# Nanobody replacements against biotin carboxyl carrier protein

The target was the bacterial biotin carboxyl carrier protein of acetyl-CoA carboxylase.

Target sequence: MDIRKIKKLIEMLEASGIAELEITEGEESVRISRYGQTPPMPAMPYPPQAYNLAPPPAASAPAAEAAPASKPAPDGKIIRSPMVGTFYNAPAPDADPFVKLGDDIKAGDTVCIIEAMKMFNRIEADFGGKIVEILVENGQPVEYDEPLFVVK

Starting nanobody, numbered sequentially along its chain: QVQLQESGGGLVQAGGSLRLSCAASGRISGVYPMGWYRQAPGKERELVATIDAYGPTDYADSVRGRFTIARDNAKNTVYLQMNSLNPEDTAVYYCNADFWDSESKGFSEYWGQGTQVTVSS

In silico complex, binder last:
Amino acid sequence: MDIRKIKKLIEMLEASGIAELEITEGEESVRISRYGQTPPMPAMPYPPQAYNLAPPPAASAPAAEAAPASKPAPDGKIIRSPMVGTFYNAPAPDADPFVKLGDDIKAGDTVCIIEAMKMFNRIEADFGGKIVEILVENGQPVEYDEPLFVVK
Amino acid sequence: QVQLQESGGGLVQAGGSLRLSCAASGRISGVYPMGWYRQAPGKERELVATIDAYGPTDYADSVRGRFTIARDNAKNTVYLQMNSLNPEDTAVYYCNADFWDSESKGFSEYWGQGTQVTVSS
Repeated sequence: MDIRKIKKLIEMLEASGIAELEITEGEESVRISRYGQTPPMPAMPYPPQAYNLAPPPAASAPAAEAAPASKPAPDGKIIRSPMVGTFYNAPAPDADPFVKLGDDIKAGDTVCIIEAMKMFNRIEADFGGKIVEILVENGQPVEYDEPLFVVK
Repeated sequence: QVQLQESGGGLVQAGGSLRLSCAASGRISGVYPMGWYRQAPGKERELVATIDAYGPTDYADSVRGRFTIARDNAKNTVYLQMNSLNPEDTAVYYCNADFWDSESKGFSEYWGQGTQVTVSS
């Protein structure tokens, strides 16, 4: 099994939104899953009322309230996530953060890692300035183009 | 500075096994991505295996299933267990690592001096 083929399959899985992919080649087998461990929640791990047509979009509204970090546009430049994944603020699990509030950064400085499909992508600043706000927490899921830092 | 020191190379018969070690020393804080490359005579250096700070490993197709990379975080040491060796595995094996430097706010790449692995038929 070619490592390059496996990486291509992982990229395809991420781009296509497929939850699980398994490939067997000879005696080797590769199973790639976006879901990880499956708890015993066969029908309702998340929406018990989703089937009963109750439209709990209102249940989503509290998440929107928790996310009005997009209040008035920050005065400054925004560093955004280039991909969907999980935000990590440090180069390793037991290390100090890349940047802290109030730090000065330069273009090219590493500011965070976004983990996607177990690939750890180092995110570099496109511009310099001072970190005036950090909009996400370590371990927080982030979406494409989600604001991460405010820089002045 | 960070230094990488390989060990465990040598001469082995085809079908045999070797375990390479790469110990990192110097100003190291935390766990960092590390890996192994190899260069056979007359060929370009090629990736053999990597292990990321947050977990995942990768292997070249030519060694998948035969080689295993592992890390001892307490010793800042990465290992390459090489099983079912064949003469095509003969090469100089290099340790590689990226270490975070908080002053430059970037990663710096380091290489070991290399250890020779020779597999006789």

Every structure and every effect on binding described here came from computation, and none was measured.

## 1. Y54D

The binder's Tyr54, in CDR2, lay against target Tyr88, Pro91, Ala92, Pro93 and Phe120 and hydrogen-bonded to the backbone of target Ala90. Its replacement with aspartate was computed to be unfavorable, so the starting design remained the running best. The mutant could not be placed reliably on the target. A short, charged side chain was probably a poor substitute for a ring on this largely nonpolar patch.

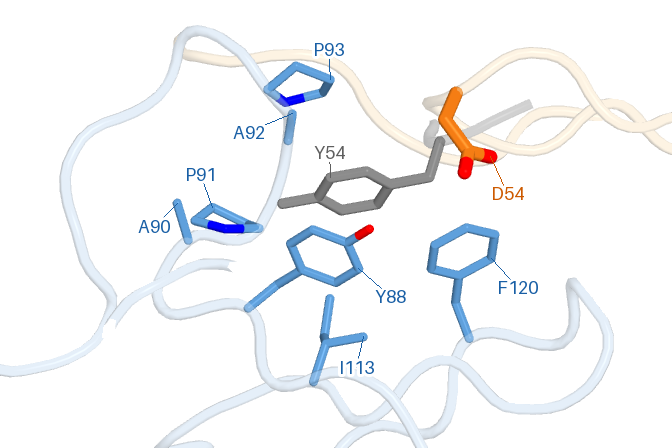
Y54D laid onto the earlier pose, with the old side chain in gray, the new one in orange and target residues, including Tyr88, Pro91 and Phe120, in blue. Throughout, dashed lines are the polar contacts of just the one model drawn; the text counts only contacts that most of the models share.

## 2. F107S

In CDR3, serine replaced Phe107, which had touched target Pro91, Phe98 and Arg122. This mutant was computed to be unfavorable relative to the running best. No dependable binding arrangement emerged. Serine is small and polar, and it likely left bare the target surface that the phenyl ring had covered.

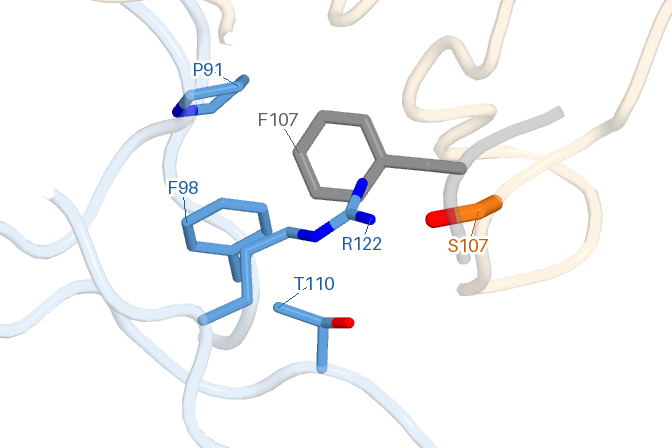
F107S beside target Pro91, Phe98, Thr110 and Arg122.

## 3. Y54R and P56D

Two CDR2 residues changed together: Tyr54, which covered the target patch around Tyr88 and Pro91, became arginine, and Pro56, which rested on target Phe120, became aspartate. The pair was computed to be unfavorable. The binder's position became uncertain. Both replacements put charge next to nonpolar target groups, a plausible cost, but their separate effects could not be told apart.

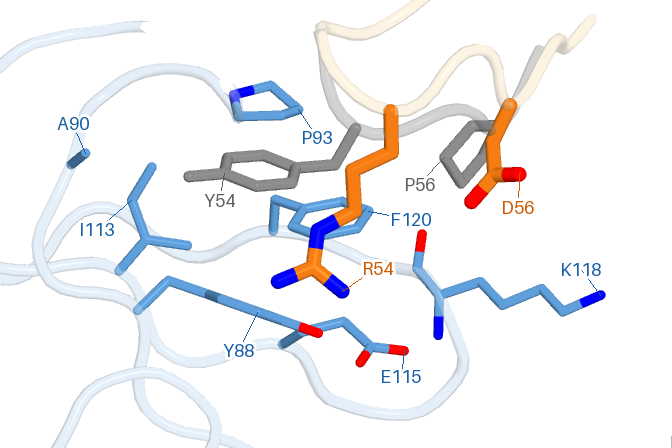
Y54R and P56D overlaid on the earlier pose, near target Tyr88, Pro93, Ile113 and Phe120.

## 4. D58N and F107L

Asparagine replaced CDR2 Asp58, which had no persistent contact with the target, and leucine replaced Phe107, which sat against target Pro91, Phe98 and Arg122. Compared with the running best, the combination was computed to be unfavorable. It yielded no trustworthy model of the complex. F107L was the likelier cause, since only that replacement altered a residue in regular contact with the target.

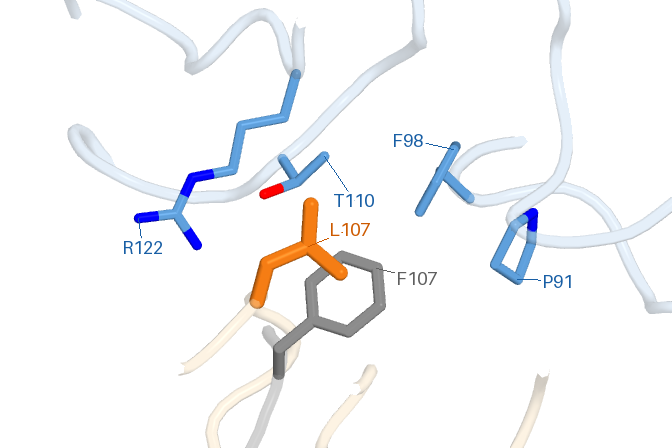
The F107L replacement with target Pro91, Phe98, Thr110 and Arg122.

## 5. F107L

This mutant carried F107L alone, exchanging the ring that met target Pro91, Phe98 and Arg122 for a branched aliphatic group. It was computed to be unfavorable, and its placement was unresolved. Leucine was therefore enough to set the design back without D58N. Hydrophobicity alone seemed insufficient here, perhaps because a flat ring fits better against the target's phenyl and guanidinium groups.

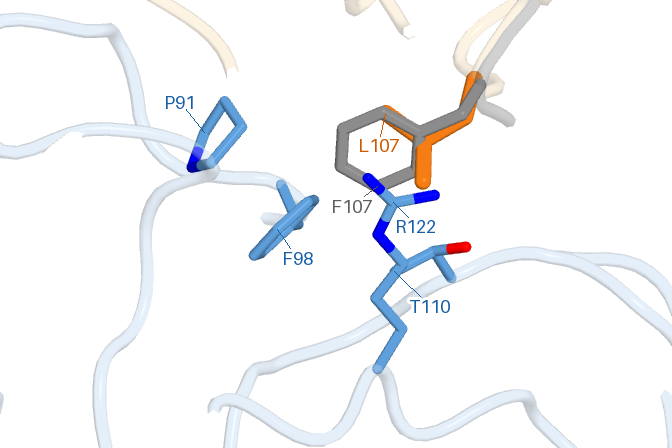
F107L superimposed on the earlier pose, among target Pro91, Phe98, Thr110 and Arg122.

## 6. G30K and Y54V

Gly30 in CDR1, which only grazed target Asp94, became lysine, while valine replaced Tyr54 on the target's Ala90 to Pro93 loop. Together they were computed to be unfavorable. The modelled complex was too uncertain to show new contacts. Valine is nonpolar but has neither the reach nor the hydroxyl of tyrosine, which could explain the result, although a contribution from lysine was not excluded.

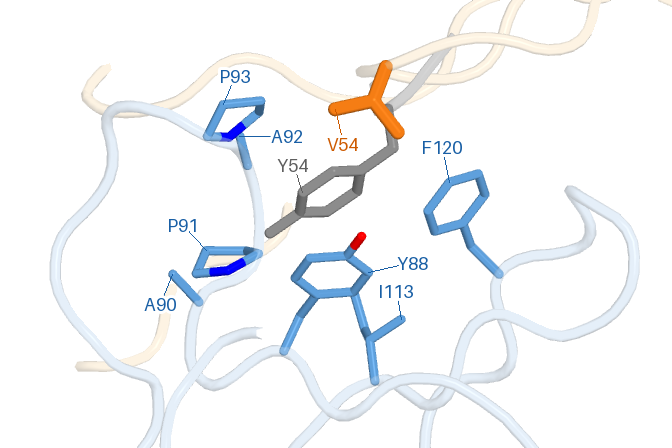
Y54V laid onto the earlier pose, facing target Tyr88, Ala90 to Pro93, and Phe120.

## 7. V31M and W100I

Methionine replaced CDR1 Val31, whose backbone hydrogen-bonded to target Asp94, and isoleucine replaced CDR3 Trp100, which leaned on target Pro91, Phe98 and Thr110. The mutant was computed to be unfavorable and had no well-defined position on the target. Because Val31 had bonded through its backbone, loss of the Trp100 ring system seemed the more likely cause, but neither replacement was tested alone.

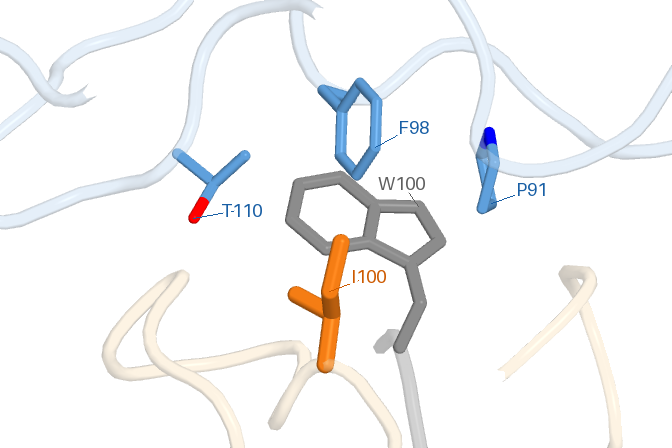
W100I next to target Pro91, Phe98 and Thr110.

## 8. Y54K and F107W

Lysine took the place of Tyr54, which had contacted target Tyr88, Phe120 and the loop around Pro91. Tryptophan took the place of Phe107, which had contacted target Pro91, Phe98 and Arg122. This pairing was computed to be unfavorable, and no convincing complex resulted. Losing the tyrosine might have been sufficient, so it remained unknown whether binder position 107 could accept a larger ring.

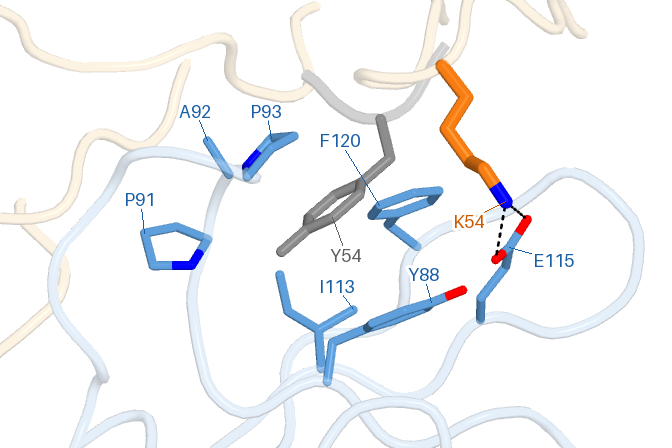
Y54K with target residues including Tyr88, Pro91, Glu115 and Phe120.

## 9. D52N and W100Y

CDR2 Asp52, which touched target Phe120, became asparagine, and Trp100, which touched target Pro91, Phe98 and Thr110, became tyrosine. The combined effect was computed to be roughly neutral, and neither replacement was carried forward from this mutant.

The binder shifted on the target. Asn52 still met target Phe120, while Tyr100 kept target Pro91 and Phe98 but lost Thr110. The backbone of binder Lys105 gained a hydrogen bond to that threonine. A smaller aromatic ring apparently could do much of the work of tryptophan, although the two replacements might have offset each other.

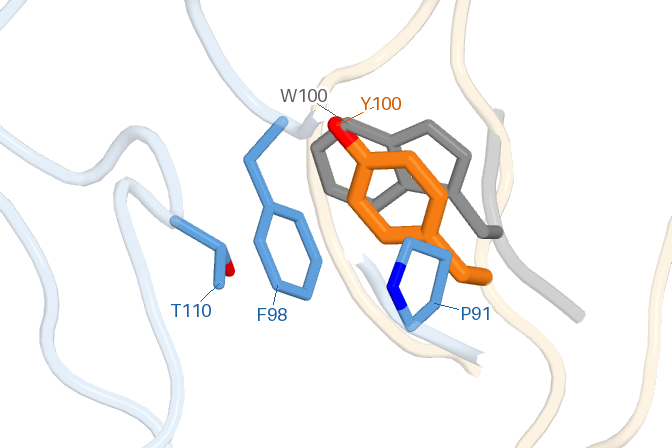
W100Y beside target Pro91, Phe98 and Thr110.

## 10. A53L

Ala53 in CDR2 rested against target Ala92. Enlarging it to leucine was computed to be unfavorable, and the prediction did not settle on a clear binding mode. There may have been little room beyond a methyl group here, so that extra bulk would push the neighboring binder Tyr54 away from its site.

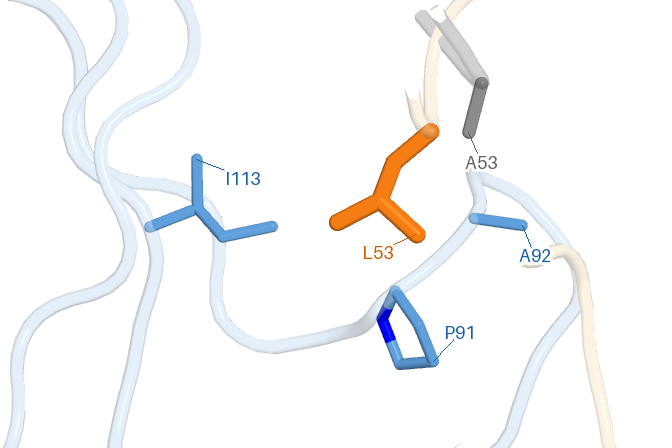
A53L near target Pro91, Ala92 and Ile113.

## 11. Y54K

Here the only change was lysine for Tyr54, the residue that covered target Tyr88, Pro91 to Pro93, and Phe120 and bonded to the Ala90 backbone. The replacement was computed to be unfavorable, with no reliable placement. Either sign of charge had now fared poorly as a single replacement at this position, which suggested that the patch preferred the broad ring and hydroxyl of tyrosine.

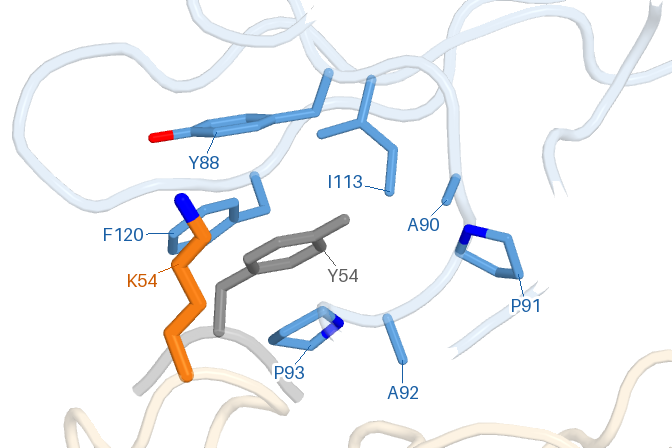
Y54K overlaid on the earlier pose, with target Tyr88, Ala90 to Pro93, Ile113 and Phe120.

## 12. G30V and K105R

Valine replaced Gly30, which had only brushed target Asp94, and arginine replaced Lys105 in CDR3. The lysine had formed a salt bridge with target Asp103, touched target Ile105 and Asp109, and shared a backbone-to-backbone hydrogen bond with target Thr110. The mutant was computed to be favorable and became the running best.

Val30 now lay against target Pro91, while binder Phe107 lost its contact with that proline. Arg105 formed salt bridges with both Asp103 and Asp109 of the target, hydrogen-bonded to the backbone of target Asp104 and kept the bond to Thr110. It also touched target Val99 and no longer met target Ile105. The broad guanidinium group probably suited this acidic patch because it can engage several oxygen atoms at once. Valine added nonpolar contact too, so the gain could not be assigned to either replacement alone.

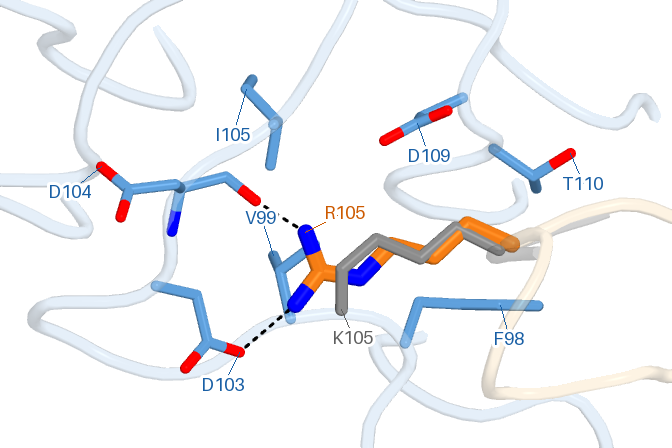
K105R among target Val99, Asp103, Asp104, Asp109 and Thr110.

## 13. F107L

In the running best, now carrying Val30 and Arg105, Phe107 contacted target Phe98 and Arg122. Leucine at this position was computed to be strongly unfavorable, and the binder could no longer be positioned with any certainty. As with mutant 5, the aromatic ring appeared to matter, even though it had ceased to touch target Pro91.

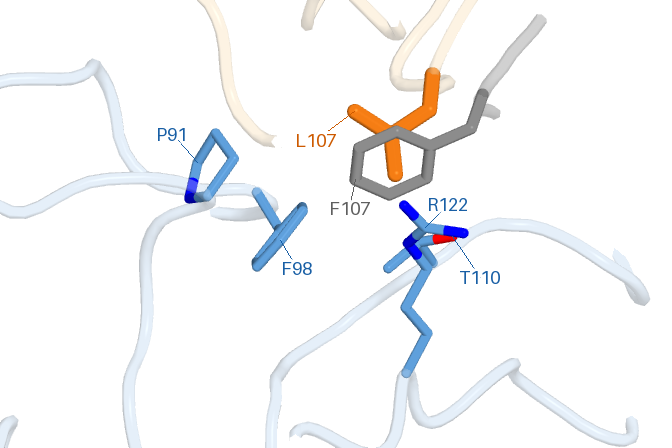
F107L with target Pro91, Phe98, Thr110 and Arg122 around it.

## 14. P33Q and D52R

CDR1 Pro33, in marginal contact with target Arg122, became glutamine, and Asp52, which lay against target Phe120, became arginine. These replacements were computed to be favorable, and both entered the running best.

Neither new side chain made a lasting contact with the target. Elsewhere, binder Tyr32 left target Ala92 and gained target Ile113 and Arg122, and binder Tyr54 also reached Ile113. Binder Pro56 lost its packing against target Phe120, as did binder Asp98 against target Arg122. The benefit may have come indirectly, from resettling CDR1 and CDR2, but the contacts did not establish a cause or show which replacement mattered.

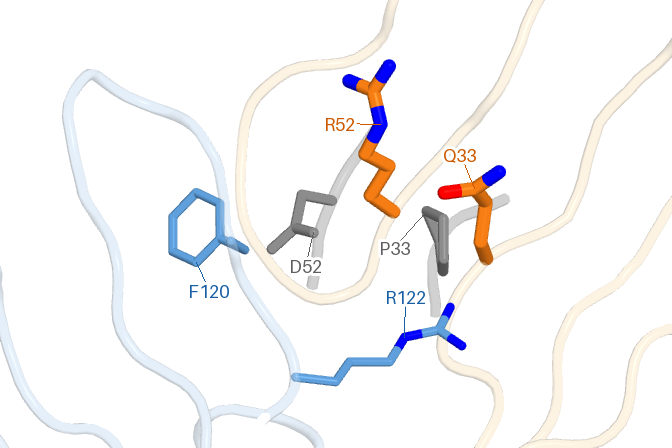
D52R and P33Q shown with target Phe120 and Arg122.

## 15. W100P and F107L

Proline replaced Trp100, which touched target Pro91, Phe98 and Thr110, and leucine replaced Phe107, which by now touched target Phe98, Thr110 and Arg122. Against the running best, this mutant was computed to be strongly unfavorable. No credible arrangement of the complex was found. Both binder rings next to target Phe98 were gone, and proline may also have distorted CDR3. Since F107L had been costly by itself, the share due to proline was unclear.

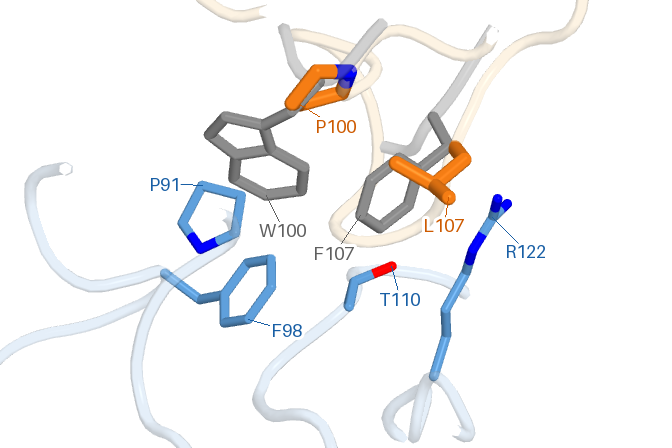
F107L and W100P laid onto the earlier pose, by target Pro91, Phe98, Thr110 and Arg122.

## 16. W100Y

Trp100, in contact with target Pro91, Phe98 and Thr110, was changed to tyrosine with no accompanying replacement. The change was computed to be favorable and was kept in the running best.

Tyr100 held on to target Pro91 and Phe98 and gave up Thr110, while binder Arg105 gained a hydrogen bond to the backbone of target Phe98. The smaller ring may have preserved the useful packing while letting CDR3 settle more closely. The same replacement had been part of the roughly neutral mutant 9, so its benefit might have depended on the intervening replacements or been masked there by D52N.

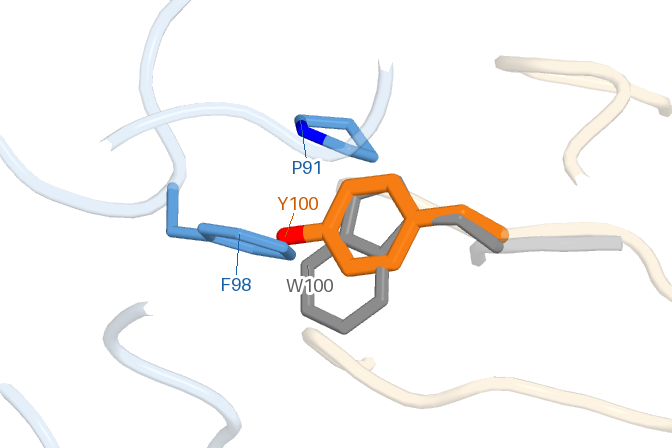
W100Y with the previous binder laid onto the new pose, beside target Pro91 and Phe98.

## The final design

Mutant 16 was the best design overall, carrying G30V, P33Q, D52R, W100Y and K105R. It was computed to be far more favorable than the starting nanobody, and its interface was predicted with confidence.

Final sequence: QVQLQESGGGLVQAGGSLRLSCAASGRISVVYQMGWYRQAPGKERELVATIRAYGPTDYADSVRGRFTIARDNAKNTVYLQMNSLNPEDTAVYYCNADFYDSESRGFSEYWGQGTQVTVSS

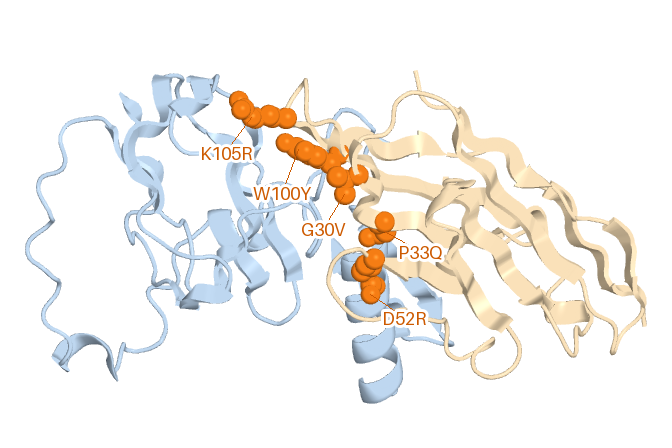
The whole final complex, with the target in pale blue, the binder in pale orange and the side chains that differ from the start as orange spheres.

## What the target wanted from a binder

The predictions favored aromatic side chains at binder positions 54, 100 and 107. Tyr54 covered the target patch formed by Tyr88, Pro91 to Pro93, Ile113 and Phe120, and bonded to the Ala90 backbone. Tyr100 and Phe107 both met target Phe98, with the former extending to Pro91 and the latter to Thr110 and Arg122. At position 100, tyrosine was preferred over tryptophan in the final background.

The favored design also complemented the target's charges: binder Arg105 paired with target Asp103 and Asp109 and bonded to nearby backbone, and binder Asp98 paired with target Arg122. Further packing came from binder Val30 on target Pro91 and Ala95, binder Tyr32 on target Ile113 and Arg122, and the small binder Ala53 on target Ala92. Val30 and Arg105 were supported only as a pair, as were Gln33 and Arg52, which seemed to act indirectly.

The predictions argued against charge at binder position 54, serine or leucine at 107, and the bulk of leucine at 53. Valine at 54 and isoleucine or proline at 100 also looked best avoided, although they were seen only alongside other replacements.